Mutating a minibinder against an Entotheonella protein

The starting design is an 86-residue minibinder that lays one strand alongside a strand of its target, the organic solvent tolerance-like N-terminal domain-containing protein from Entotheonella.

Target sequence, possibly one domain of the protein: MTFDRQTQTFLFQERVRVRRCDMTILCDRLRVFNDSAGQHVERLLFTGNVRMEQGARRVTAERAEYFDAEQKLILTGNPKAWDIEEQNELTGEEIVVFLEEDKMFVKQAHVRFHPRQQPSESP

Starting design: MKTLKELQTENIRVDEDGDIEMDFDDDMTEEEIEELFELRDKILEAMGREPGNLYIELSEDNYHLVPFGTPGIPFKEYLKKRKEQQ

Folding the sequences together gives this model.
């Protein structure tokens, strides 16, 4: 962990892990932005091999930005989401996860479904 | 009944691996999204596959991913169940 006095931010590097409730975010680099009083985290910037896990939901991206006031996470840089129990995937230009709600916003959504064969009536 | 080629559009198609790819424009209405999932079920039927097990819902200003479970259920059945919960 290093402190950047010019930006008043903390930098964490190498195999960073952040946990919040049932959510875990892994990345190469985390920058912490506190409010002007230095009392509370206002924003988190995750860069490099970002991976988010929440229940069965998985999201990967090159970059994620957490906003404390909105309780949201914005993922960019080839964001991809899937459910670990399913072989389907969602991609887009941007994925927004609302941490207090069970929903995501996806710009230019593309979904790939793996069709399953009907139960066997095979020879 | 339409052939598999006739069912495919710019927003829904079958790739070389047999996966169904769907594209959702940012300005689609809930009705347009529902119509696209109905079309997916027709494509799955034409391929001799199980109903889809994933759905995207529009909730106010946001889309979110909703699994139907495994195996999937027909989209019209999903919609009926969802409306009964409202």
């Amino acid at each position: 962990m290093t402190f950047d006095r010019q930006t008043q931010t903390f930098l964490f590097q190498e195999r960073v892990r952040v946990r919040r409730c049932d959510m875990t975010i892994l990345c190469d680099r985390l920058r912490v932005f506190n409010d002007s009083a230095g009392q509370h985290v206002e924003r988190l910037l995750f860069t490099g091999n970002v991976r988010m896990e929440q229940g069965a939901r998985r999201v990967t991206a090159e970059r994620a930005e957490y906003f404390d006031a909105e309780q949201k996470l914005i993922l960019t840089g080839n964001p991809k989401a899937w459910d670990i129990e399913e072989q389907n995937e969602l991609t887009g230009e941007e994925i927004v996860v609302f941490l207090e709600e069970d929903k995501m916003f996806v710009k230019q959504a593309h979904v790939r479904f793996h069709p399953r064969q009907q139960p066997s009536e095979s020879p | 009944m339409k052939t598999l080629k006739e069912l495919q559009t710019e927003n829904i198609r079958v790739d070389e691996d047999g996966d169904i790819e769907m594209d959702f424009d940012d300005d689609m209405t809930e009705e347009e999204i529902e119509e696209l999932f109905e079309l997916r079920d027709k494509i799955l039927e034409a391929m001799g596959r199980e109903p889809g097990n994933l759905y995207i819902e529009l909730s106010e200003d946001n889309y979110h991913l909703v699994p139907f479970g495994t195996p999937g259920i027909p989209f019209k059945e999903y919609l009926k169940k969802r409306k009964e919960q409202q």

Binder residues Ile20, Met22 and Phe24 pair backbones with target Phe113, Val111 and Ala109, while a binder helix covers target Phe113 and Pro115. Nothing here was measured: all structures and binding effects are computational predictions.

Residues belong to the binder unless marked as the target's. Each variant is made from and compared with the running best, and its mutations carry forward only where stated.

1. Problem: Asp19 and Asp23 hydrogen-bond to target His114 and His110 respectively, and Leu65 grazes target Leu90 and Met104. Is predicted binding gained or reduced with Asp19Asn+Asp23Tyr+Leu65Trp? Solution: Greatly reduced. No reliable complex emerges. Removing two acids near target histidines and Arg112 may contribute.

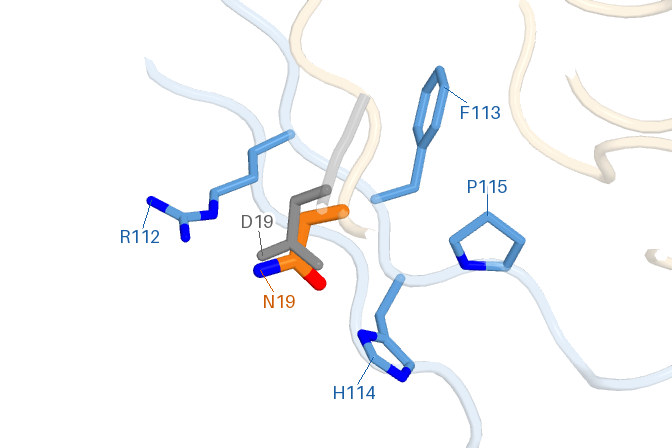
Asp19Asn beside target Arg112 and His114, with the old side chain gray, the new one orange and target residues blue. Only one of the repeated predictions is pictured each time, with dashes for its possible hydrogen bonds; some don't hold up in repeat predictions, and the text doesn't count them.

2. Problem: Asp23 bonds to target His110, Tyr63 brushes target Met104 through Val106, and His64 rests on target Lys103. Does Asp23Asn+Tyr63Trp+His64Lys strengthen binding? Solution: No, predicted binding gets far weaker. The binder's placement is uncertain, so repulsion between Lys64 and target Lys103 is only a possibility.

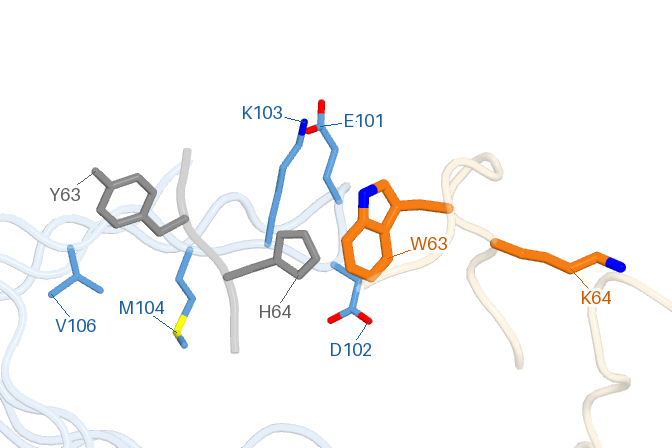
Tyr63Trp+His64Lys, overlaid on the earlier pose, near target Lys103, Met104 and Val106.

3. Problem: In the helix, Phe37 meets target Phe113, while Leu44 and, marginally, Met47 meet target Pro115. What does Phe37Leu+Leu44Val+Met47Arg do to binding? Solution: It sharply weakens predicted binding, leaving no dependable arrangement. Smaller or charged side chains probably cover this nonpolar patch poorly.

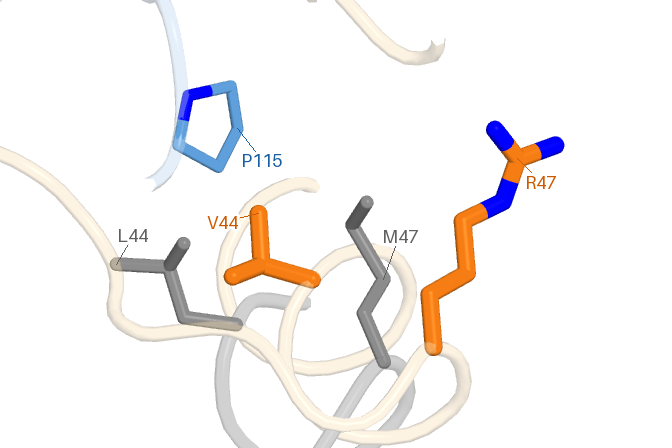
Leu44Val+Met47Arg beside target Pro115.

4. Problem: Leu65 grazes target Leu90 and Met104, and loop residue Phe68 has no lasting contact. Is binding worse or better with Leu65Gln+Phe68Leu? Solution: Better, as predicted, and this becomes the running best. Gln65 hydrogen-bonds to target Lys103 and touches target Phe105. Leu68 nestles against target Arg57, Asp102, Lys103 and Met104, bonding backbone to backbone with the aspartate. Either mutation may help anchor this second stretch of interface.

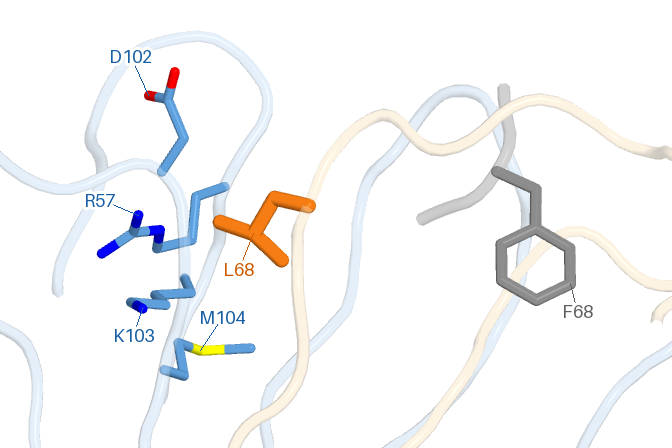
Phe68Leu near target Arg57 and Asp102 through Met104, with the old binder overlaid on the new pose.

5. Problem: Glu21 forms a salt bridge with target Arg112, Ser59 touches target Phe105, and Pro67 skims target Asp102 and Lys103. Is the Glu21Tyr+Ser59Phe+Pro67Asp variant a weaker or stronger partner? Solution: Weaker, the prediction suggests. Tyr21 and Phe59 still touch those partners, but Asp67 holds nothing. Losing the salt bridge and Gln65's hydrogen bond plausibly outweighs some added packing.

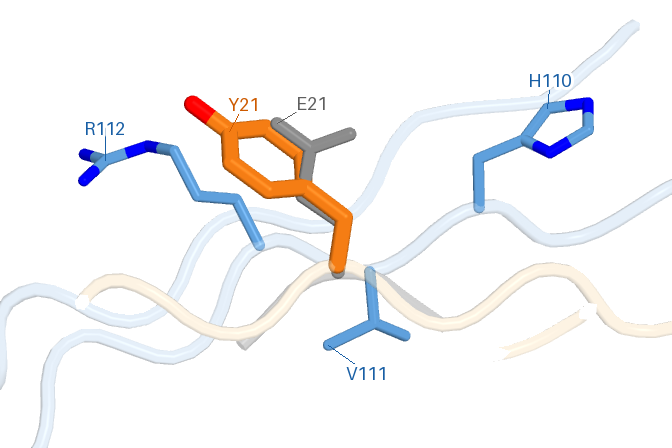
Glu21Tyr beside target His110 through Arg112.

6. Problem: Asp15 pairs with the charge of target Arg112, Asp23 bonds to target His110, and Phe24 lies on target Ala109. Weaker or stronger: the binder with Asp15Arg+Asp23His+Phe24Lys? Solution: Much weaker by prediction, with no trustworthy placement. Added positive charge probably suits this arginine-bearing target strand badly.

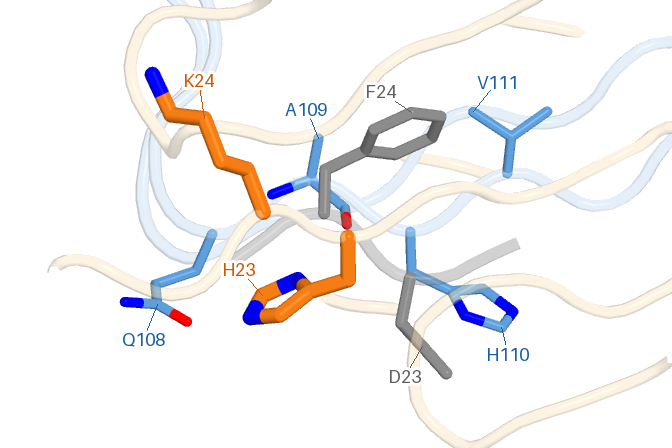
Asp23His+Phe24Lys, overlaid on the earlier pose, near target Gln108 through Val111.

7. Problem: Arg13 brushes target His110, Asp26 hydrogen-bonds to target Gln108, and Val66 touches target Leu90 while pairing with target Met104. Is predicted binding gained or reduced with Arg13Met+Asp26Ser+Val66Leu? Solution: Greatly reduced. There are no reliable contacts to explain it, though leucine may fit the paired strand less well than valine.

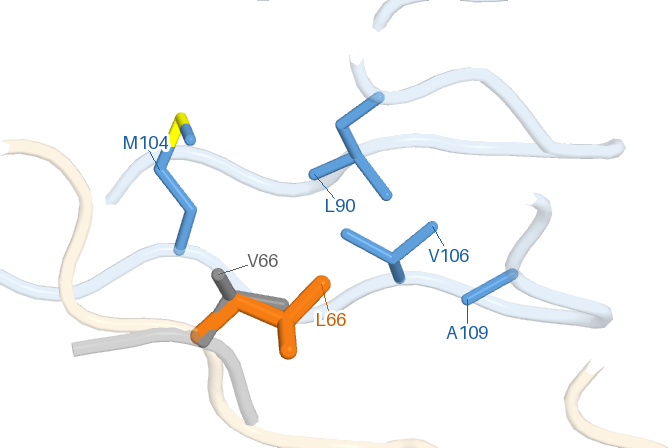
Val66Leu near target Leu90 and Met104.

8. Problem: Met22, Phe24 and His64 pair backbones with target Val111, Ala109 and Val106 respectively. Does Met22Leu+Phe24Leu+His64Pro strengthen binding? Solution: No, computed binding gets far weaker, and no convincing complex forms. Proline lacks a backbone amide hydrogen and may disrupt strand pairing, although the leucines could also contribute.

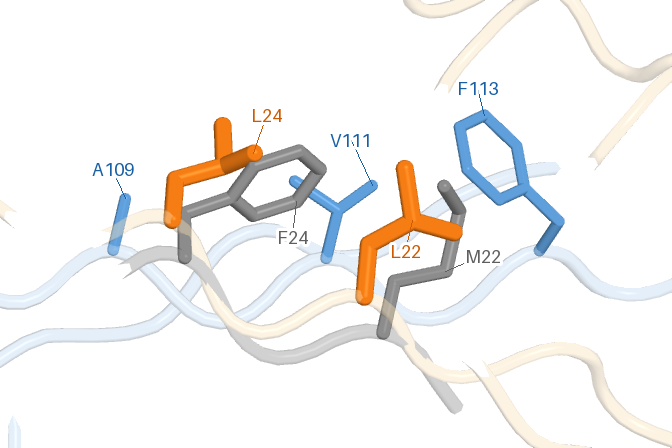
Met22Leu+Phe24Leu beside target Ala109, Val111 and Phe113.

9. Problem: Asp15 salt-bridges to target Arg112, Glu50 lies along target Arg116 and Gln118, and Gly52 has no regular partner. What does Asp15Asn+Glu50Tyr+Gly52Lys do to binding? Solution: It greatly weakens predicted binding, and the interface is unresolved. Removing acids near two target arginines while adding lysine probably spoils the charge match.

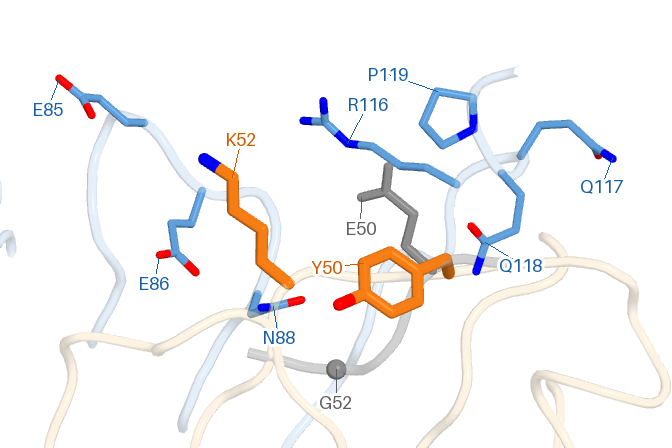
Glu50Tyr+Gly52Lys near target Glu86 and Arg116 through Pro119.

10. Problem: Arg13 grazes target His110, Asp26 bonds to target Gln108, and Arg49 follows target Pro115 through Gln118. Is predicted binding worse or better with Arg13Trp+Asp26Ser+Arg49Lys? Solution: Better, and all three carry forward. Trp13 rests against target His110, which gains a hydrogen bond from Glu21. Lys49 keeps most of arginine's contacts, while Ser26 lets go. A broad aromatic ring against the histidine may supply the gain, though no variant isolates it.

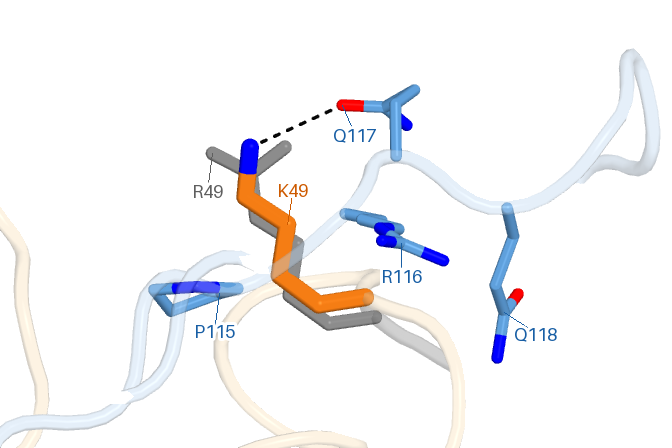
Arg49Lys beside target Pro115 through Gln118.

11. Problem: Loop residues Leu4 and Asp25 lack lasting contacts, and Gln65 lies against target Lys103 and Phe105. Is the Leu4Ile+Asp25Pro+Gln65Arg variant a weaker or stronger partner? Solution: Stronger, the prediction suggests, making it the running best. Ile4 stays uninvolved, Pro25 skims target Gln108, and Arg65 keeps both partners despite the lysine's like charge. Ser26 gains a backbone hydrogen bond to target Gln108, and the helix adds packing. Proline may help by stiffening its loop.

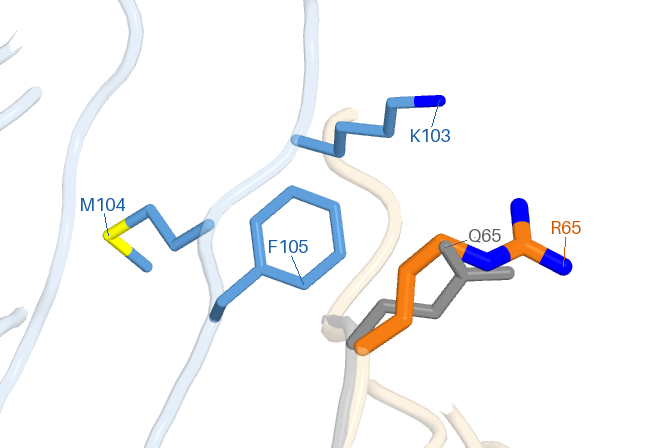
Gln65Arg beside target Lys103 through Phe105.

12. Problem: Arg65 rests on target Lys103 and Phe105, while Gly69 and Thr70 have no steady partners. Weaker or stronger: the binder with Arg65Gln+Gly69Ala+Thr70Pro? Solution: Weaker by prediction. Gln65 replaces the like-charge contact with a hydrogen bond, but Asp19 and Ile20 lose some packing. The local contacts do not explain the decline.

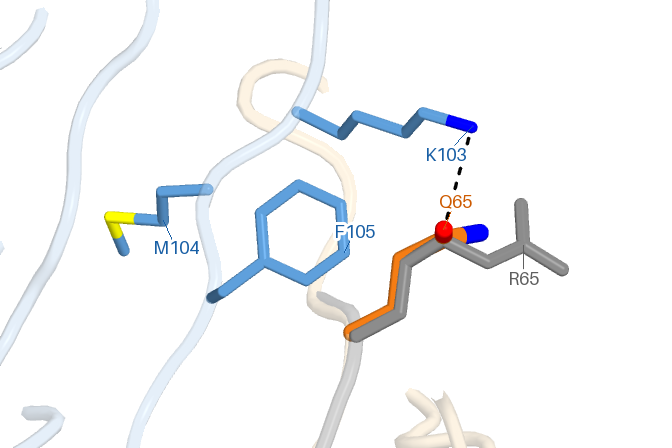
Arg65Gln beside target Lys103 through Phe105.

13. Problem: Pro25 skims target Gln108, Leu44 covers target Phe113 and Pro115, and Val66 covers target Leu90 and Met104. Is predicted binding gained or reduced with Pro25Ile+Leu44Gln+Val66Ala? Solution: Sharply reduced, with no settled placement. Polar glutamine and small alanine may leave both hydrophobic patches poorly covered.

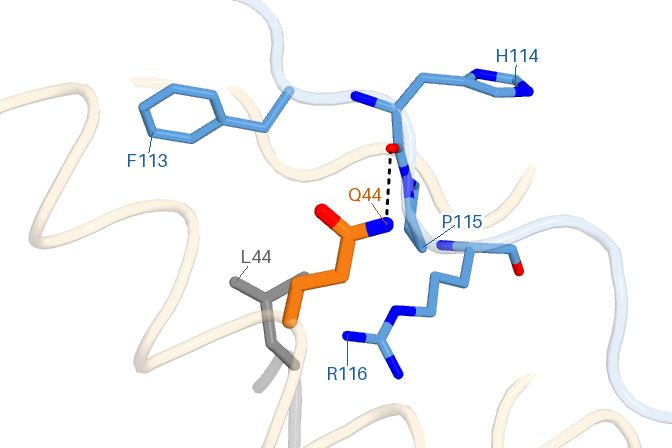
Leu44Gln near target Phe113 and Pro115.

14. Problem: Trp13 touches target His110, His64 pairs with target Val106, and Leu68 sits by target Arg57 and Asp102 through Met104. Does Trp13Arg+His64Ala+Leu68Phe strengthen binding? Solution: No, modelled binding gets much weaker. Ala64 preserves the pairing, but Arg13 disengages, and Phe68 shifts toward target Trp82 and Leu90, giving up its backbone bond. Both reversions are plausible causes.

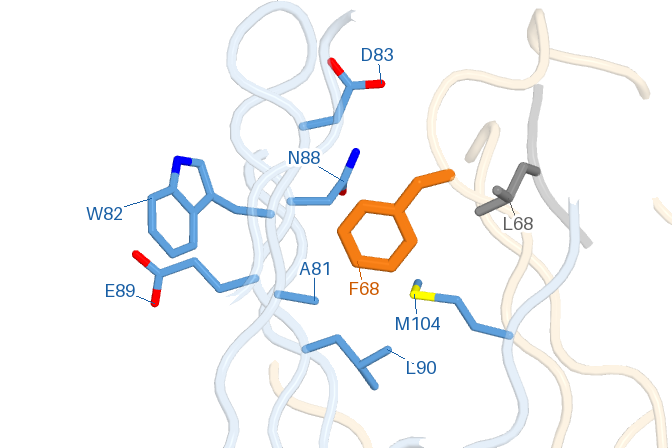
Leu68Phe near target Trp82, Leu90 and Met104.

15. Problem: His64 and Leu68 make backbone bonds with target Val106 and Asp102 respectively. What does His64Leu+Leu68Glu do to binding? Solution: It weakens predicted binding. Both bonds disappear, Leu64 touches target Ala109 instead, and Glu68 sits near the negative target Asp102. Repulsion and lost packing probably loosen this stretch.

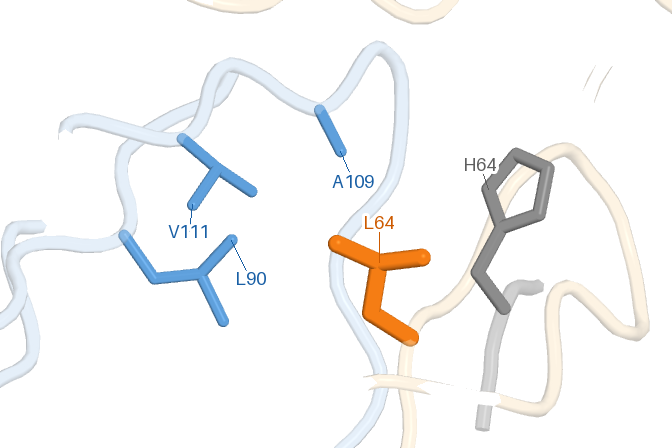
His64Leu near target Leu90, Ala109 and Val111, with the old binder overlaid on the new pose.

16. Problem: Gly48 brushes target Gln117 and Gln118, and Asn53 hydrogen-bonds to target Glu86 and Asn88. Tyr63 bonds to target Glu94 amid extensive packing. Is predicted binding worse or better with Gly48Lys+Asn53Leu+Tyr63Phe? Solution: Far worse, without a reliable complex. Leucine and phenylalanine side chains cannot make those hydrogen bonds, which likely contributes.

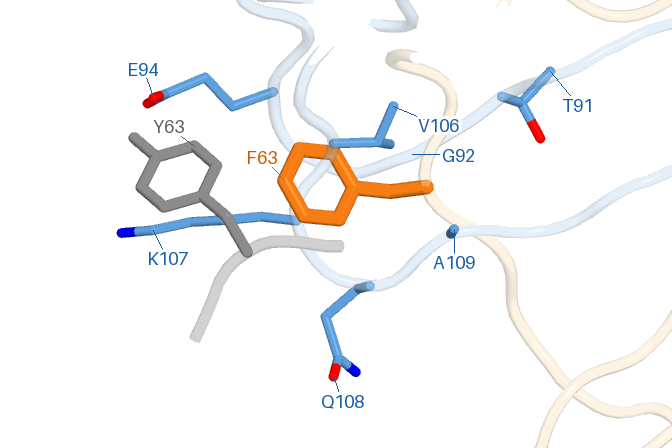
Tyr63Phe, overlaid on the earlier pose, near target Glu94, Val106 and Lys107.

17. Problem: Glu50 runs along target Arg116 through Pro119, Ser59 touches target Phe105, and Arg65 touches target Lys103 and Phe105. Is the Glu50Gln+Ser59Met+Arg65Leu variant a weaker or stronger partner? Solution: Weaker, it appears from the prediction. Met59 and Leu65 retain their partners. Gln50 keeps a backbone bond to target Arg116 but packs only against target Gln118, suggesting that the negative charge helped hold this loop.

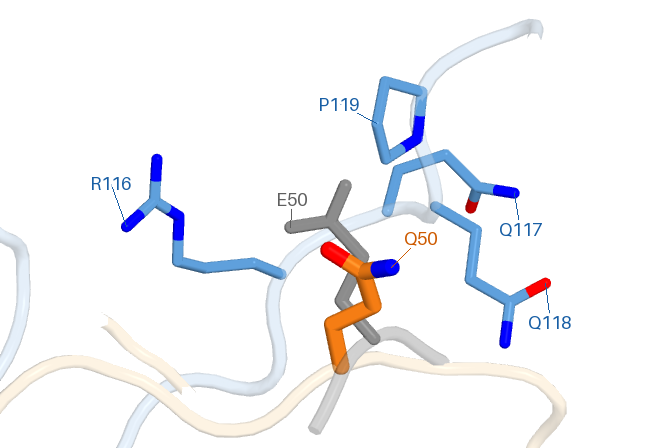
Glu50Gln beside target Arg116 through Pro119.

18. Problem: Asp23 bonds to target His110, Met47 covers target Pro115, and Glu50 adjoins target Arg116. Weaker or stronger: the binder with Asp23Ile+Met47Ile+Glu50Arg? Solution: Much weaker, as computed. All three still touch their partners, but Ile23 loses the hydrogen bond and Arg50 brings like charges together. Both changes probably cost binding.

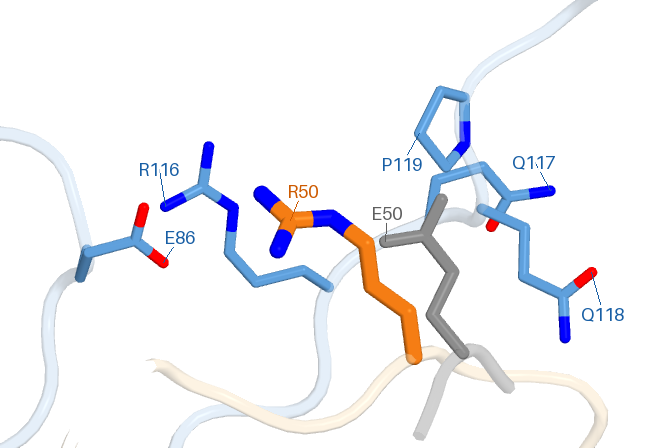
Glu50Arg near target Glu86 and Arg116 through Pro119.

19. Problem: Lys49 lies against target Pro115 and Arg116 and hydrogen-bonds to target Gln117, while Ser59 touches target Phe105. Is predicted binding gained or reduced with Lys49Pro+Ser59Gly? Solution: Greatly reduced. Both positions lose contact, and Asn53 loses its bond to target Glu86. Proline may distort the loop, and glycine may loosen its strand.

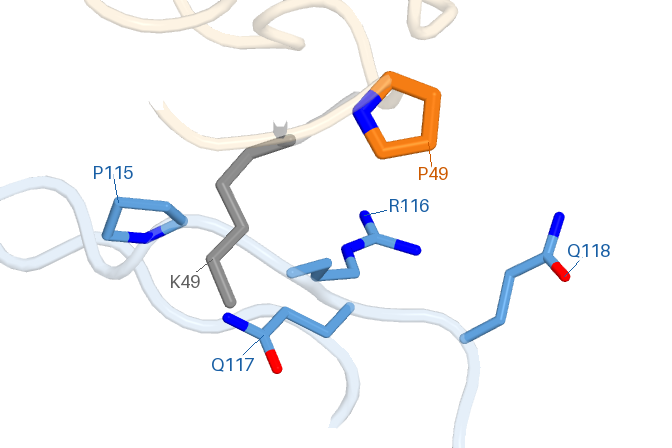
Lys49Pro near target Pro115 through Gln118.

The overall best is variant 11, predicted to bind far better than the start, with a confidently modelled interface. It carries Leu4Ile+Arg13Trp+Asp25Pro+Asp26Ser+Arg49Lys+Leu65Arg+Phe68Leu.

Final design: MKTIKELQTENIWVDEDGDIEMDFPSDMTEEEIEELFELRDKILEAMGKEPGNLYIELSEDNYHRVPLGTPGIPFKEYLKKRKEQQ

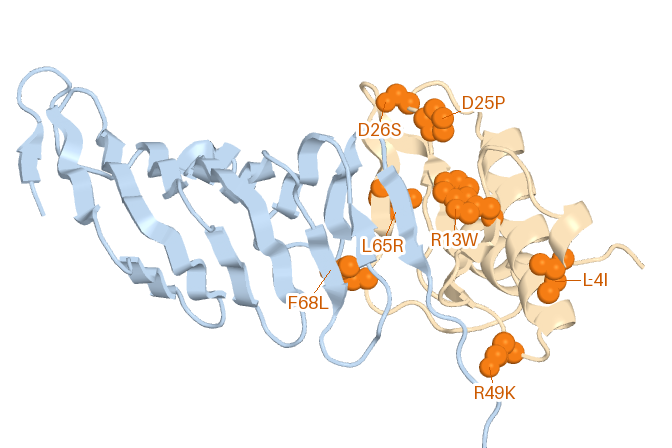
The final complex, with the target pale blue, the binder pale orange and side chains that differ from the start as orange spheres.

The predictions favor a binder that pairs backbones with two stretches of this target: Ile20, Met22 and Phe24 along target Ala109 through Phe113, and His64, Val66 and Leu68 along target Asp102 through Val106. Because mutations always came in groups, individual side-chain preferences remain inferences.

For packing, the predictions favor Leu44 and Met47 over target Pro115, Val66 against target Leu90, leucine at 68, and tryptophan at 13 against target His110. They favor acids at 19, 21, 23 and 50, facing the target's histidines and arginines, and hydrogen-bonding side chains at 49, 53 and 63. Arginine at 65 is tolerated despite the nearby target Lys103. They disfavor removing or reversing those acidic charges, placing an acid beside target Asp102, shrinking the hydrophobic contacts or making them polar, and putting proline at 49 or 64.